# Shaping a nanobody against a Bacteroidota sorting domain

The target, a secretion system C-terminal sorting domain-containing protein from unclassified Bacteroidota: MKYKGNILVRQKLIALDVFPNPATTQVSFVLPEHQANTGHQALLRIFDLSGKQMAQIQVRDGKAVWNCGTIKPGLYVYSTALNGQKITGKIVVKQ

The starting binder, a 121-residue nanobody: QVQLVETGGGSVQAGDSLTLSCAASERLEDFDLIGWYRQVPGKEREPVAALFNRNGDTNYADSVEGRFTISRDNAKNTMYLRMSSLKPEDTAVYYCAAMRINSGLGMTVYWGQGTQVTVSS

Modelled complex:
């Protein structure tokens, strides 16, 4: 990704609000108001640390919800795209 | 092809410290996540420590929190696991890993070959 000879306009990292984190039964993913676009639609994917896809969730109006109540406790990674920019982060699932 | 090579394993006594190193054939900061895993024979490989390259966040297994530290040295293209206050239950083969989320939003994990850590009481 990173390069010196090419100016990537690395938008200041677009961050989802991800809560609760740690989570027990459910995780909400919310774009900050100023970055949520009306009509934005994207897929949000969640992986375990071996690369297995645990979920694929539609982001609607800047929001997505993952039901993780039966998911093994541990660290997970989410990924989605907004306007062609990859957004990733971590989720901790607890008992 | 991404190659990861662990070094620094060995036999130590309970209470000792040990630092594992993992050299990478590609820039470690270009992965989404880097980390350390361990495996006891007959059990699944389990995550031990992870470093999220985007913002530097770390996460540790409960069993090692406060005792182990993951870090990265970009100049040497090497990640580390500094292990202190080692216990016999930390005995395992330790693997480093690097994780990249691809343009199709799938995730690929690249693994090292492992290094043995043995902690005697």
């Amino acid at each position: 990704m990173k390069y010196k000879g090419n100016i990537l306009v690395r938008q200041k990292l677009i961050a989802l609000d991800v809560f609760p984190n740690p989570a027990t039964t459910q995780v909400s993913f919310v774009l900050p108001e100023h970055q949520a676009n009306t009509g934005h639609q994207a897929l949000l994917r969640i992986f375990d640390l071996s690369g297995k896809q645990m979920a694929q969730i539609q982001v609607r109006d800047g929001k997505a919800v993952w039901n993780c109540g039966t998911i093994k406790p541990g660290l997970y990674v989410y990924s989605t795209a907004l306007n062609g920019q990859k957004i990733t982060g971590k989720i901790v699932v607890k008992q | 092809q991404v190659q990861l090579v662990e070094t620094g394993g060995g036999s130590v006594q309970a209470g000792d410290s040990l630092t594992l190193s993992c050299a990478a054939s590609e820039r470690l900061e270009d992965f989404d996540l880097i980390g350390w895993y361990r495996q006891v024979p007959g059990k699944e490989r389990e995550p031990v420590a992870a470093l999220f390259n985007r913002n530097g966040d770390t996460n540790y297994a409960d069993s090692v929190e406060g005792r182990f530290t993951i870090s990265r040295d970009n100049a040497k293209n090497t990640m580390y696991l500094r292990m202190s206050s080692l216990k016999p239950e930390d005995t395992a083969v330790y693997y480093c890993a690097a994780m990249r989320i691809n343009s199709g939003l799938g995730m690929t994990v690249y693994w090292g070959q492992g290094t043995q850590v043995t902690v005697s009481s």

The site is a patch of target strands bearing F47, V77, S79, K86, T88 and K90, beside a loop bearing L49, S50 and G51. The binder's L33, Y37 and P47 gather around target L49. Its CDR2 loop meets target V77 and K90, while CDR3 reaches from target F47 to K86.

Numbering is sequential along each chain and follows no antibody scheme. Residues belong to the binder unless marked as the target's. All structures and binding effects here come from computation, and none has been measured. Each variant is compared with the parent sequence, the best design so far, and its changes carry forward only where stated.

## CDR2 and CDR3 against the strands

Q: D57 rests against target K90, M99 grazes target L49, and L105 has no steady partner. What is D57E/M99I/L105N predicted to do to affinity?

A: Nothing meaningful; predicted affinity holds steady. The longer E57 forms a salt bridge with target K90, I99 still grazes target L49, and N105 brushes target R45, while I101 loses its packing on target S79. A surface salt bridge may gain little over contact with water.

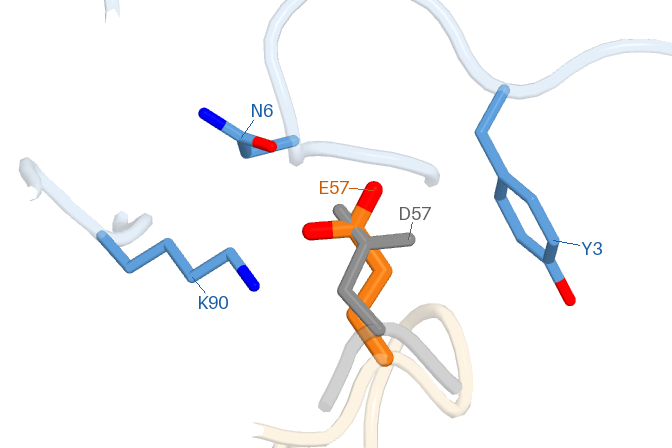
D57E beside target Y3, N6 and K90, with the old side chain gray, the new one orange and target residues blue. The close-ups each come from a single predicted structure, whose polar contacts are dashed; the text goes by what most predictions agree on, which may be fewer bonds.

Q: G104 and G106 lightly touch target R45 and F47, respectively. Imagine a variant differing only by G104A/G106S. How would its computed affinity compare?

A: Computed affinity is comparable. A104 makes a backbone hydrogen bond to target R45 and meets target S79 and T80. S106 remains a glancing contact, and M107 reaches target V77. The added contacts bring no evident advantage.

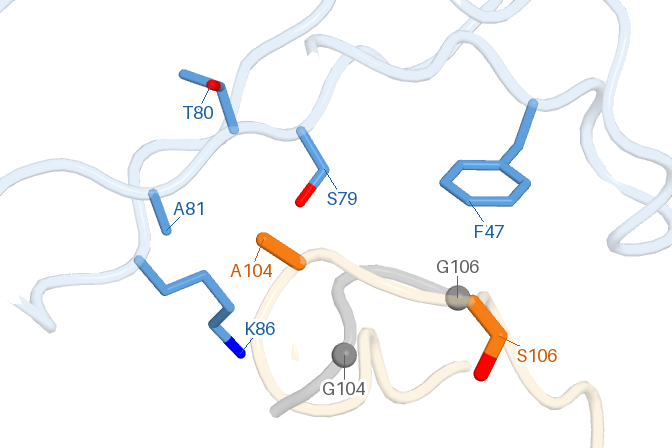
G104A/G106S near target F47, S79 and T80, with the old binder laid onto the new pose.

Q: G106 only skims target F47. Is G106Y a neutral change for predicted binding?

A: Yes, it is predicted to be neutral. Despite its ring, Y106 also only skims target F47, while L33 gains contact with target V77. A large side chain presumably adds little unless it settles against the surface.

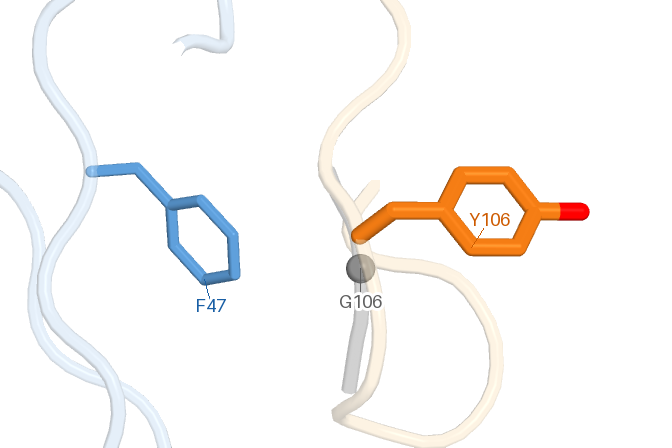
G106Y beside target F47.

Q: F52 lies on target V77, R54 hydrogen-bonds to the backbone of target I14 and T88, and M99 grazes target L49. Would F52W/R54S/M99L be preferred over the parent sequence?

A: Yes, it is predicted to bind better and becomes the parent sequence. W52 covers target V77, T88 and G89, L99 fits against target L49, and S54 has no steady contact. N59 gains a hydrogen bond to target K90, L105 gains a backbone hydrogen bond to target S79 and contact with target T80, and M107 leaves target L49. Fuller hydrophobic packing may outweigh arginine's lost bonds, though no single change can be credited.

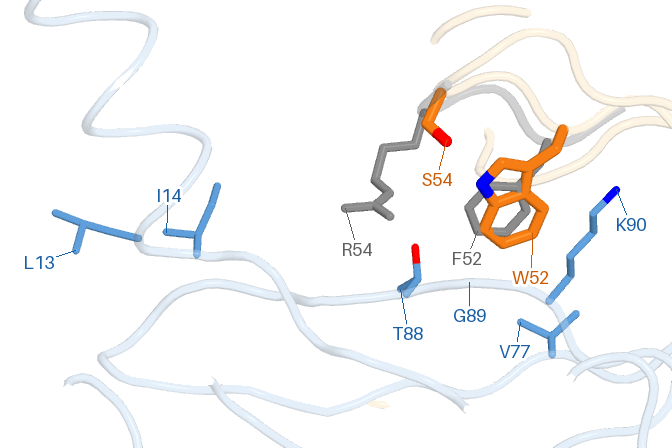
F52W and R54S near target I14, V77, T88 and G89.

## CDR3 between target R45 and K86

Q: I101 contacts target F47, V77, S79, K86 and T88, with a backbone hydrogen bond to that lysine. Is modelled binding worse or better with I101V?

A: Neither; modelled binding is about unchanged. The shorter valine gives up target F47 and V77 but keeps the rest, including the hydrogen bond. The retained contacts may be the ones that matter most.

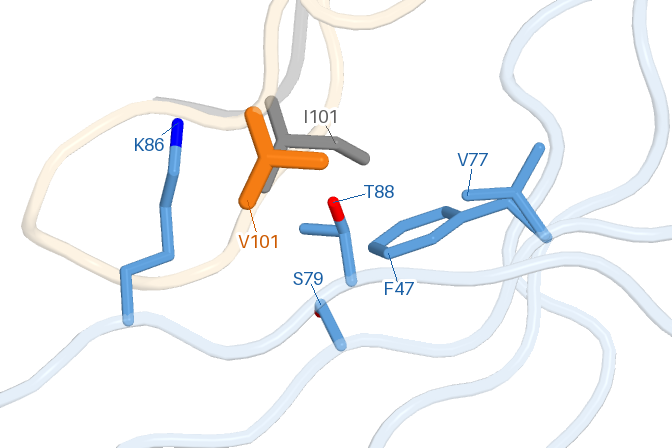
I101V among target F47, V77, S79, K86 and T88.

Q: G104 now makes a backbone hydrogen bond to target R45, and G106 brushes target R45 and F47. Does G104N/G106Y affect predicted binding?

A: It seems to: predicted binding improves, and both changes carry forward. Y106 lies against target R45 and F47 and hydrogen-bonds to the arginine. N104 only grazes target R45, and D57 leaves target K90. An aromatic ring suits both phenylalanine and arginine's flat charged group. Since G106Y alone was neutral earlier, the ring may depend on its neighbours for placement.

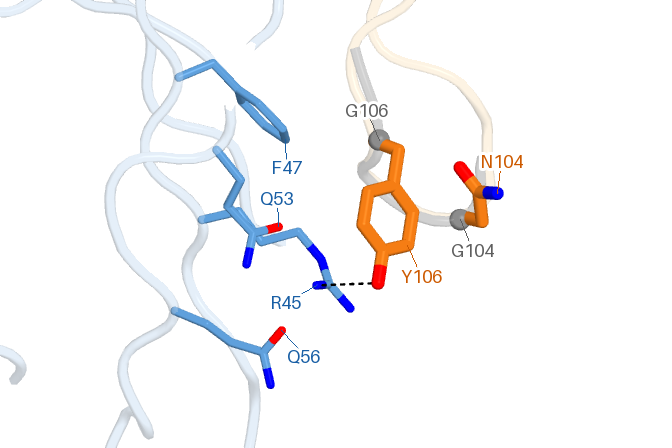
G104N/G106Y near target R45, F47, Q53 and Q56.

Q: I101 touches target F47, S79, K86 and T88 and bonds to the lysine through its backbone. Y106 engages target R45 and F47. What is I101Y/Y106W expected to do to affinity?

A: It lowers the expected affinity. Y101 loses both packing and bonding with target K86. W106 keeps the ring contacts and adds target Q53, but lacks the hydrogen bond to target R45. New contacts from L105 to target K86 and W111 to target S50 do not compensate. Position 101 may fit a ring poorly, although either change could be responsible.

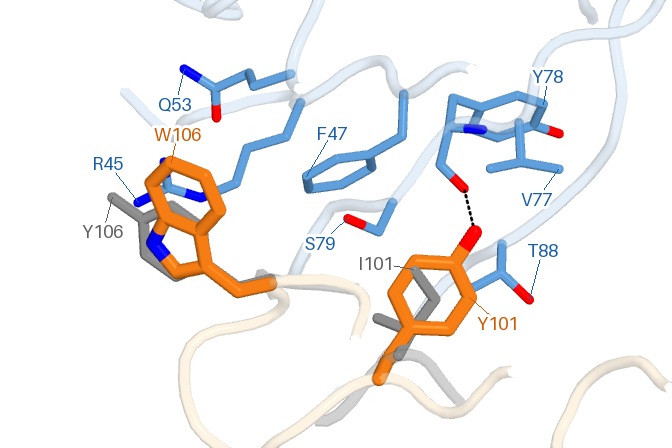
I101Y/Y106W near target R45, F47, Q53, S79 and T88.

Q: L33 grazes target L49 and V77, N102 grazes target K86, and Y106 rests on target R45 and F47. Imagine the parent sequence with L33N/N102R/Y106G. How would its predicted affinity compare?

A: Predicted affinity is far lower. N33 has no steady contact, R102 still only grazes target K86, and G106 hardly reaches target R45 and F47. I101 also leaves target F47. Removing the ring is a plausible cause, but a polar residue by a hydrophobic patch, or a positive charge near lysine, could contribute.

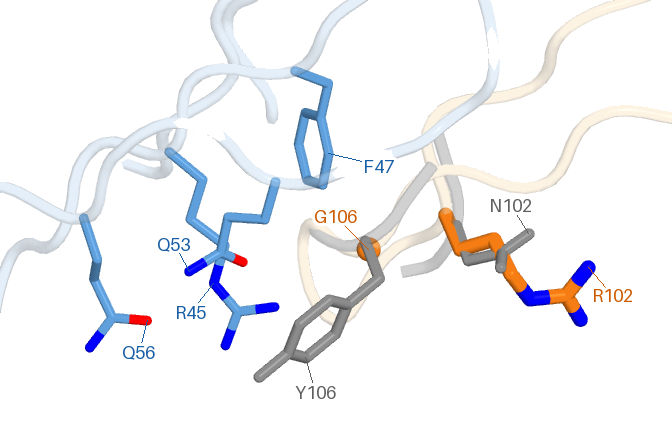
Y106G and N102R, with target R45, F47, Q53 and Q56.

Q: N104 makes only light contact with target R45. Is N104G neutral for computed binding?

A: No, it is computed to be detrimental. G104 regains a backbone hydrogen bond to target R45 and M107 meets target G51, but L105 loses its hold on target S79 and T80, and I101 leaves target F47. Glycine's flexibility may let the loop shift, at least in this parent sequence.

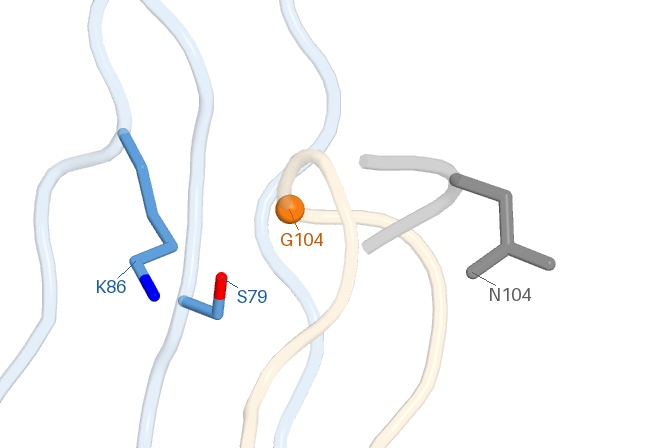
N104G near target S79 and K86, with the old binder laid onto the new pose.

Q: L105 sits against target T80 and A81, and its backbone hydrogen-bonds to target S79. Would L105P be preferred for engaging the target?

A: No, the parent sequence is predicted to bind better. P105 instead meets target R45 and S79, and both it and N104 make backbone hydrogen bonds to that arginine. Y106 loses its bond to target R45, and both Y106 and I101 lose target F47. Proline has no backbone NH to donate, which probably breaks the bond to target S79 and rearranges the loop.

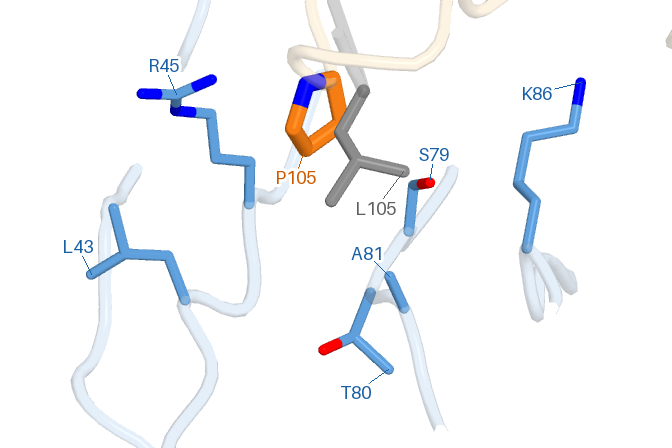
L105P near target R45, S79, T80 and A81.

Q: N104 just brushes target R45. Is predicted binding worse or better with N104S?

A: Neither; predicted binding stays about level. S104 makes a backbone hydrogen bond to target R45, as glycine did, but the neighbouring contacts survive. A small side chain may be enough to steady this loop.

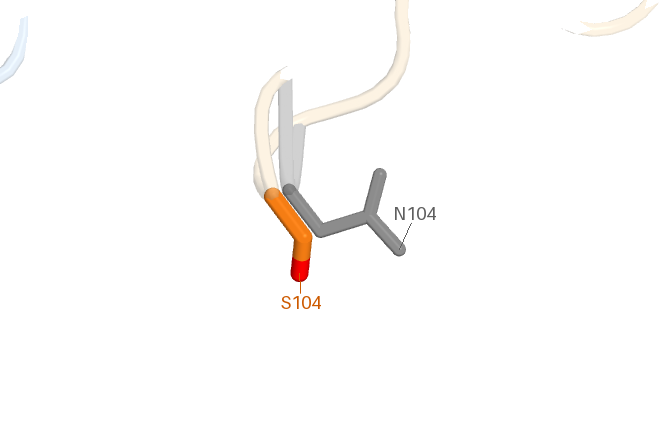
N104S, with no target residue close enough to be drawn.

## Around target F47, L49 and K86

Q: D32 forms a salt bridge with target K86, and M107 lies on target F47 and V77. Does D32H/M107V affect modelled binding?

A: It seems to: modelled binding weakens. H32 only grazes target K86 and T88, while V107 keeps target F47 but misses V77. Among other shifts, N59 loses its hydrogen bond to target K90 and I101 leaves target F47. Valine may be too short here, though its effect cannot be separated from the change at 32.

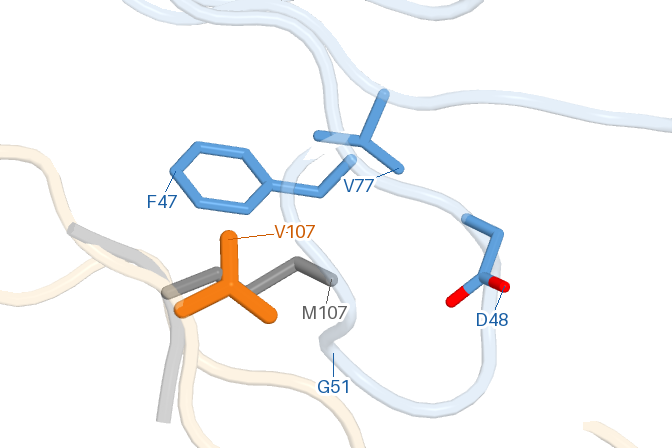
M107V near target F47, D48, G51 and V77.

Q: L99 rests on target L49, and I101 contacts target F47, S79, K86 and T88, with its backbone bonded to the lysine. What does L99M/I101L do to computed affinity?

A: It lowers computed affinity. M99 still meets target L49, but L101 keeps only target S79 and T88, and Y106 loses its hydrogen bond to target R45. Leucine, like tyrosine, forfeits the bond to target K86 that valine preserves. Branching close to the backbone may therefore suit position 101, although L99M could share the blame.

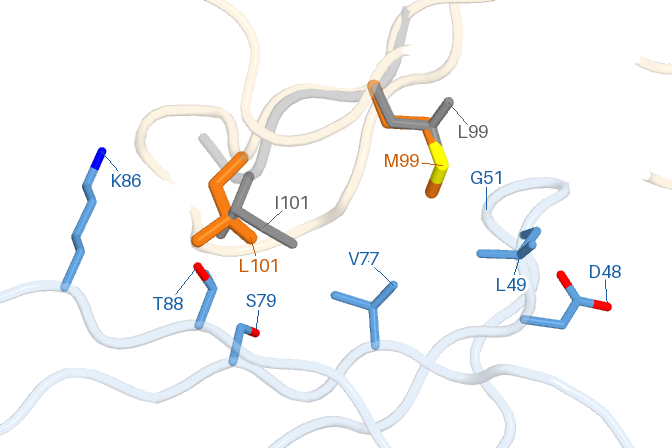
L99M/I101L near target L49, S79, K86 and T88.

Q: M107 spans target F47 and V77. Imagine a variant differing only by M107L. How would its expected affinity compare?

A: Expected affinity is higher, and this becomes the parent sequence. L107 keeps both partners and adds target G51. L105 gains contact with target K86, while D32 loses its salt bridge there. Leucine probably fills this hydrophobic spot well, reaching further than valine with less flexibility than methionine.

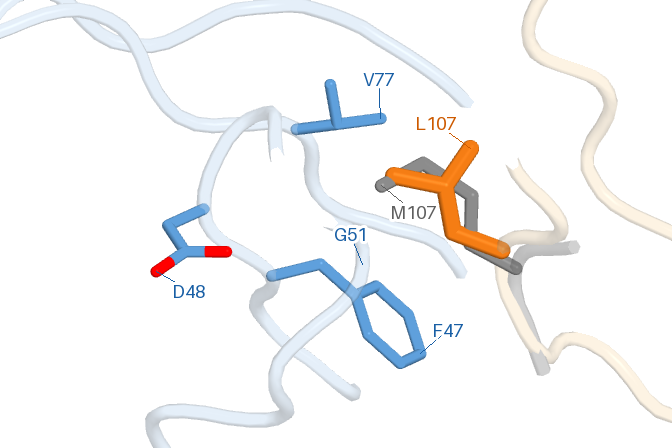
M107L near target F47, D48, G51 and V77.

## CDR3 and CDR1 side chains

Q: S103 has no steady target contact. Is S103E neutral as far as predicted binding goes?

A: Yes, the prediction is neutral. E103 also finds no partner, so its charge probably stays in water. Contacts appear between W52 and target G89, D57 and target K90, and L105 and target S79, without evident benefit.

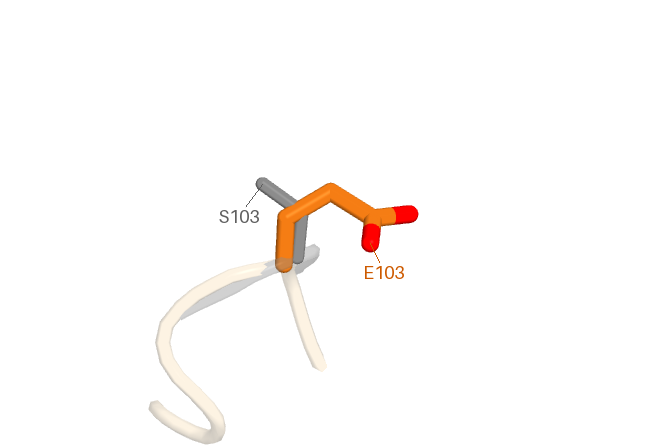
S103E, with no target residue near enough to be drawn.

Q: With L107 in place, I101 touches target F47, V77, S79, K86 and T88. Would I101V now be preferred over the parent sequence?

A: No; neither is predicted to bind better. Valine again gives up target F47 and V77 while keeping the backbone hydrogen bond to target K86. This supports the idea that either beta-branched hydrophobic residue fits.

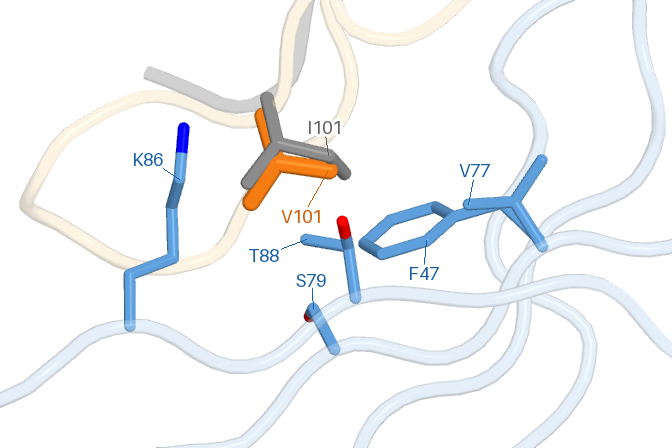
I101V beside target F47, V77, S79, K86 and T88.

Q: L33, in CDR1, lightly touches target L49 and V77. Is computed binding worse or better with L33I?

A: Neither; computed binding is about the same. I33 makes the same light contacts, so this position is probably too loosely packed to distinguish the two shapes.

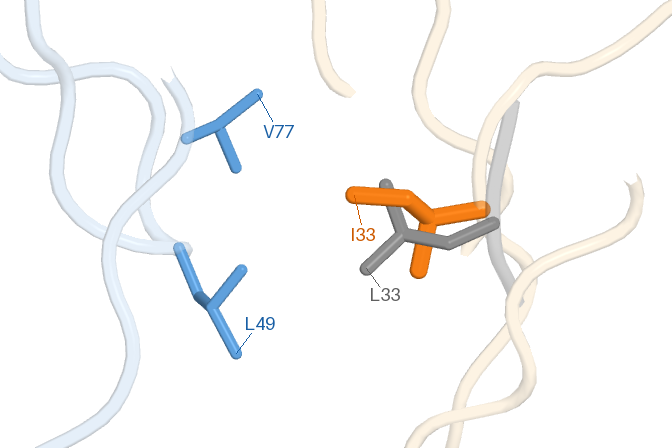
L33I near target L49 and V77.

Q: Y106 lies against target R45 and F47 and hydrogen-bonds to the arginine. Does Y106F affect predicted binding?

A: It doesn't appear to in the prediction. F106 loses the hydrogen bond but still lies against both residues, suggesting that the ring matters more than its hydroxyl.

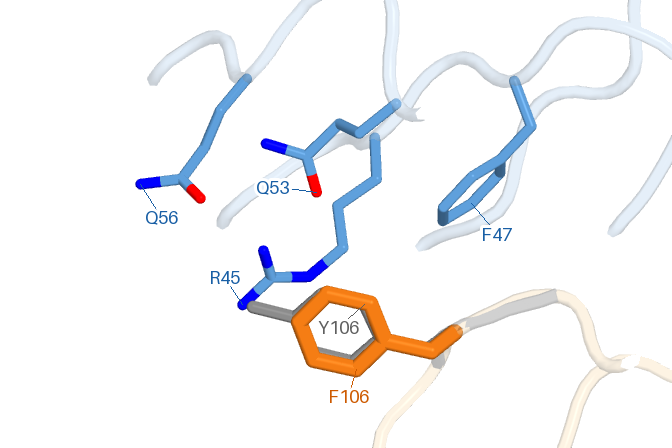
Y106F near target R45, F47, Q53 and Q56.

Q: L33 grazes target L49 and V77, and N104 grazes target R45. What does L33I/N104G do to modelled affinity?

A: Nothing meaningful; modelled affinity holds steady. I33 settles on target V77 as I101 leaves it, G104 makes a backbone hydrogen bond to target R45, and D32 recovers its salt bridge with target K86. This time glycine does not cost L105 its bond to target S79. L107 or I33 may cushion the change, but the contacts do not settle which.

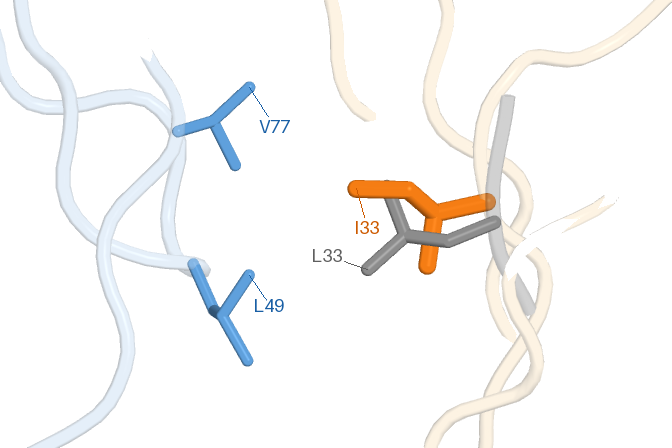
L33I beside target L49 and V77.

## The whole interface

The best design carries F52W/R54S/M99L/G104N/G106Y/M107L and is predicted to bind far better than the starting binder, with a confidently modelled interface.

Its sequence: QVQLVETGGGSVQAGDSLTLSCAASERLEDFDLIGWYRQVPGKEREPVAALWNSNGDTNYADSVEGRFTISRDNAKNTMYLRMSSLKPEDTAVYYCAALRINSNLYLTVYWGQGTQVTVSS

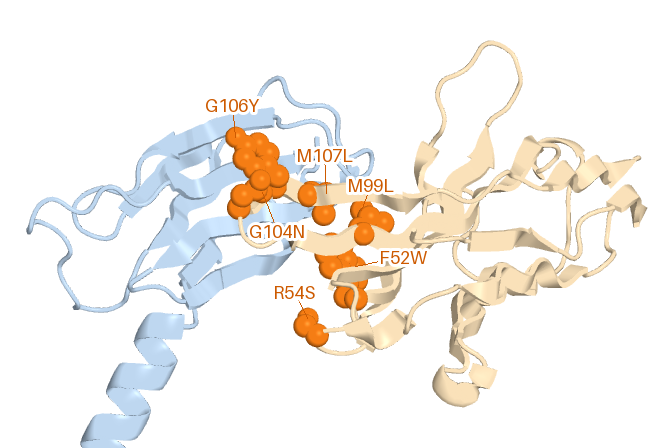
The final complex, with the target pale blue, the binder pale orange and side chains that differ from the start as orange spheres.

The predictions favor a hydrophobic CDR3 held to the target's strands by backbone hydrogen bonds. The clearest single gain is leucine at 107, against target F47, G51 and V77. They also favor tyrosine or phenylalanine at 106 against target R45 and F47, isoleucine or valine at 101 bonded to target K86, and leucine at 105 bonded to target S79. Asparagine and serine both suit 104, while 103 tolerates glutamate.

Around this core, Y37, P47 and L99 enclose target L49, W52 covers target V77, and D57 and N59 offer polar partners to target K90. W52 and L99 are supported only as a group with S54, and Y37, P47 and N59 are never varied.

The predictions disfavor proline at 105 and, depending on the surrounding sequence, glycine at 104. Less certainly, because these changes come in combinations, they disfavor tyrosine or leucine at 101, valine at 107, and removing the ring at 106. Overall, they favor side chains that fit closely and preserve the loop's backbone bonds to target S79 and K86 over added salt bridges or sheer bulk.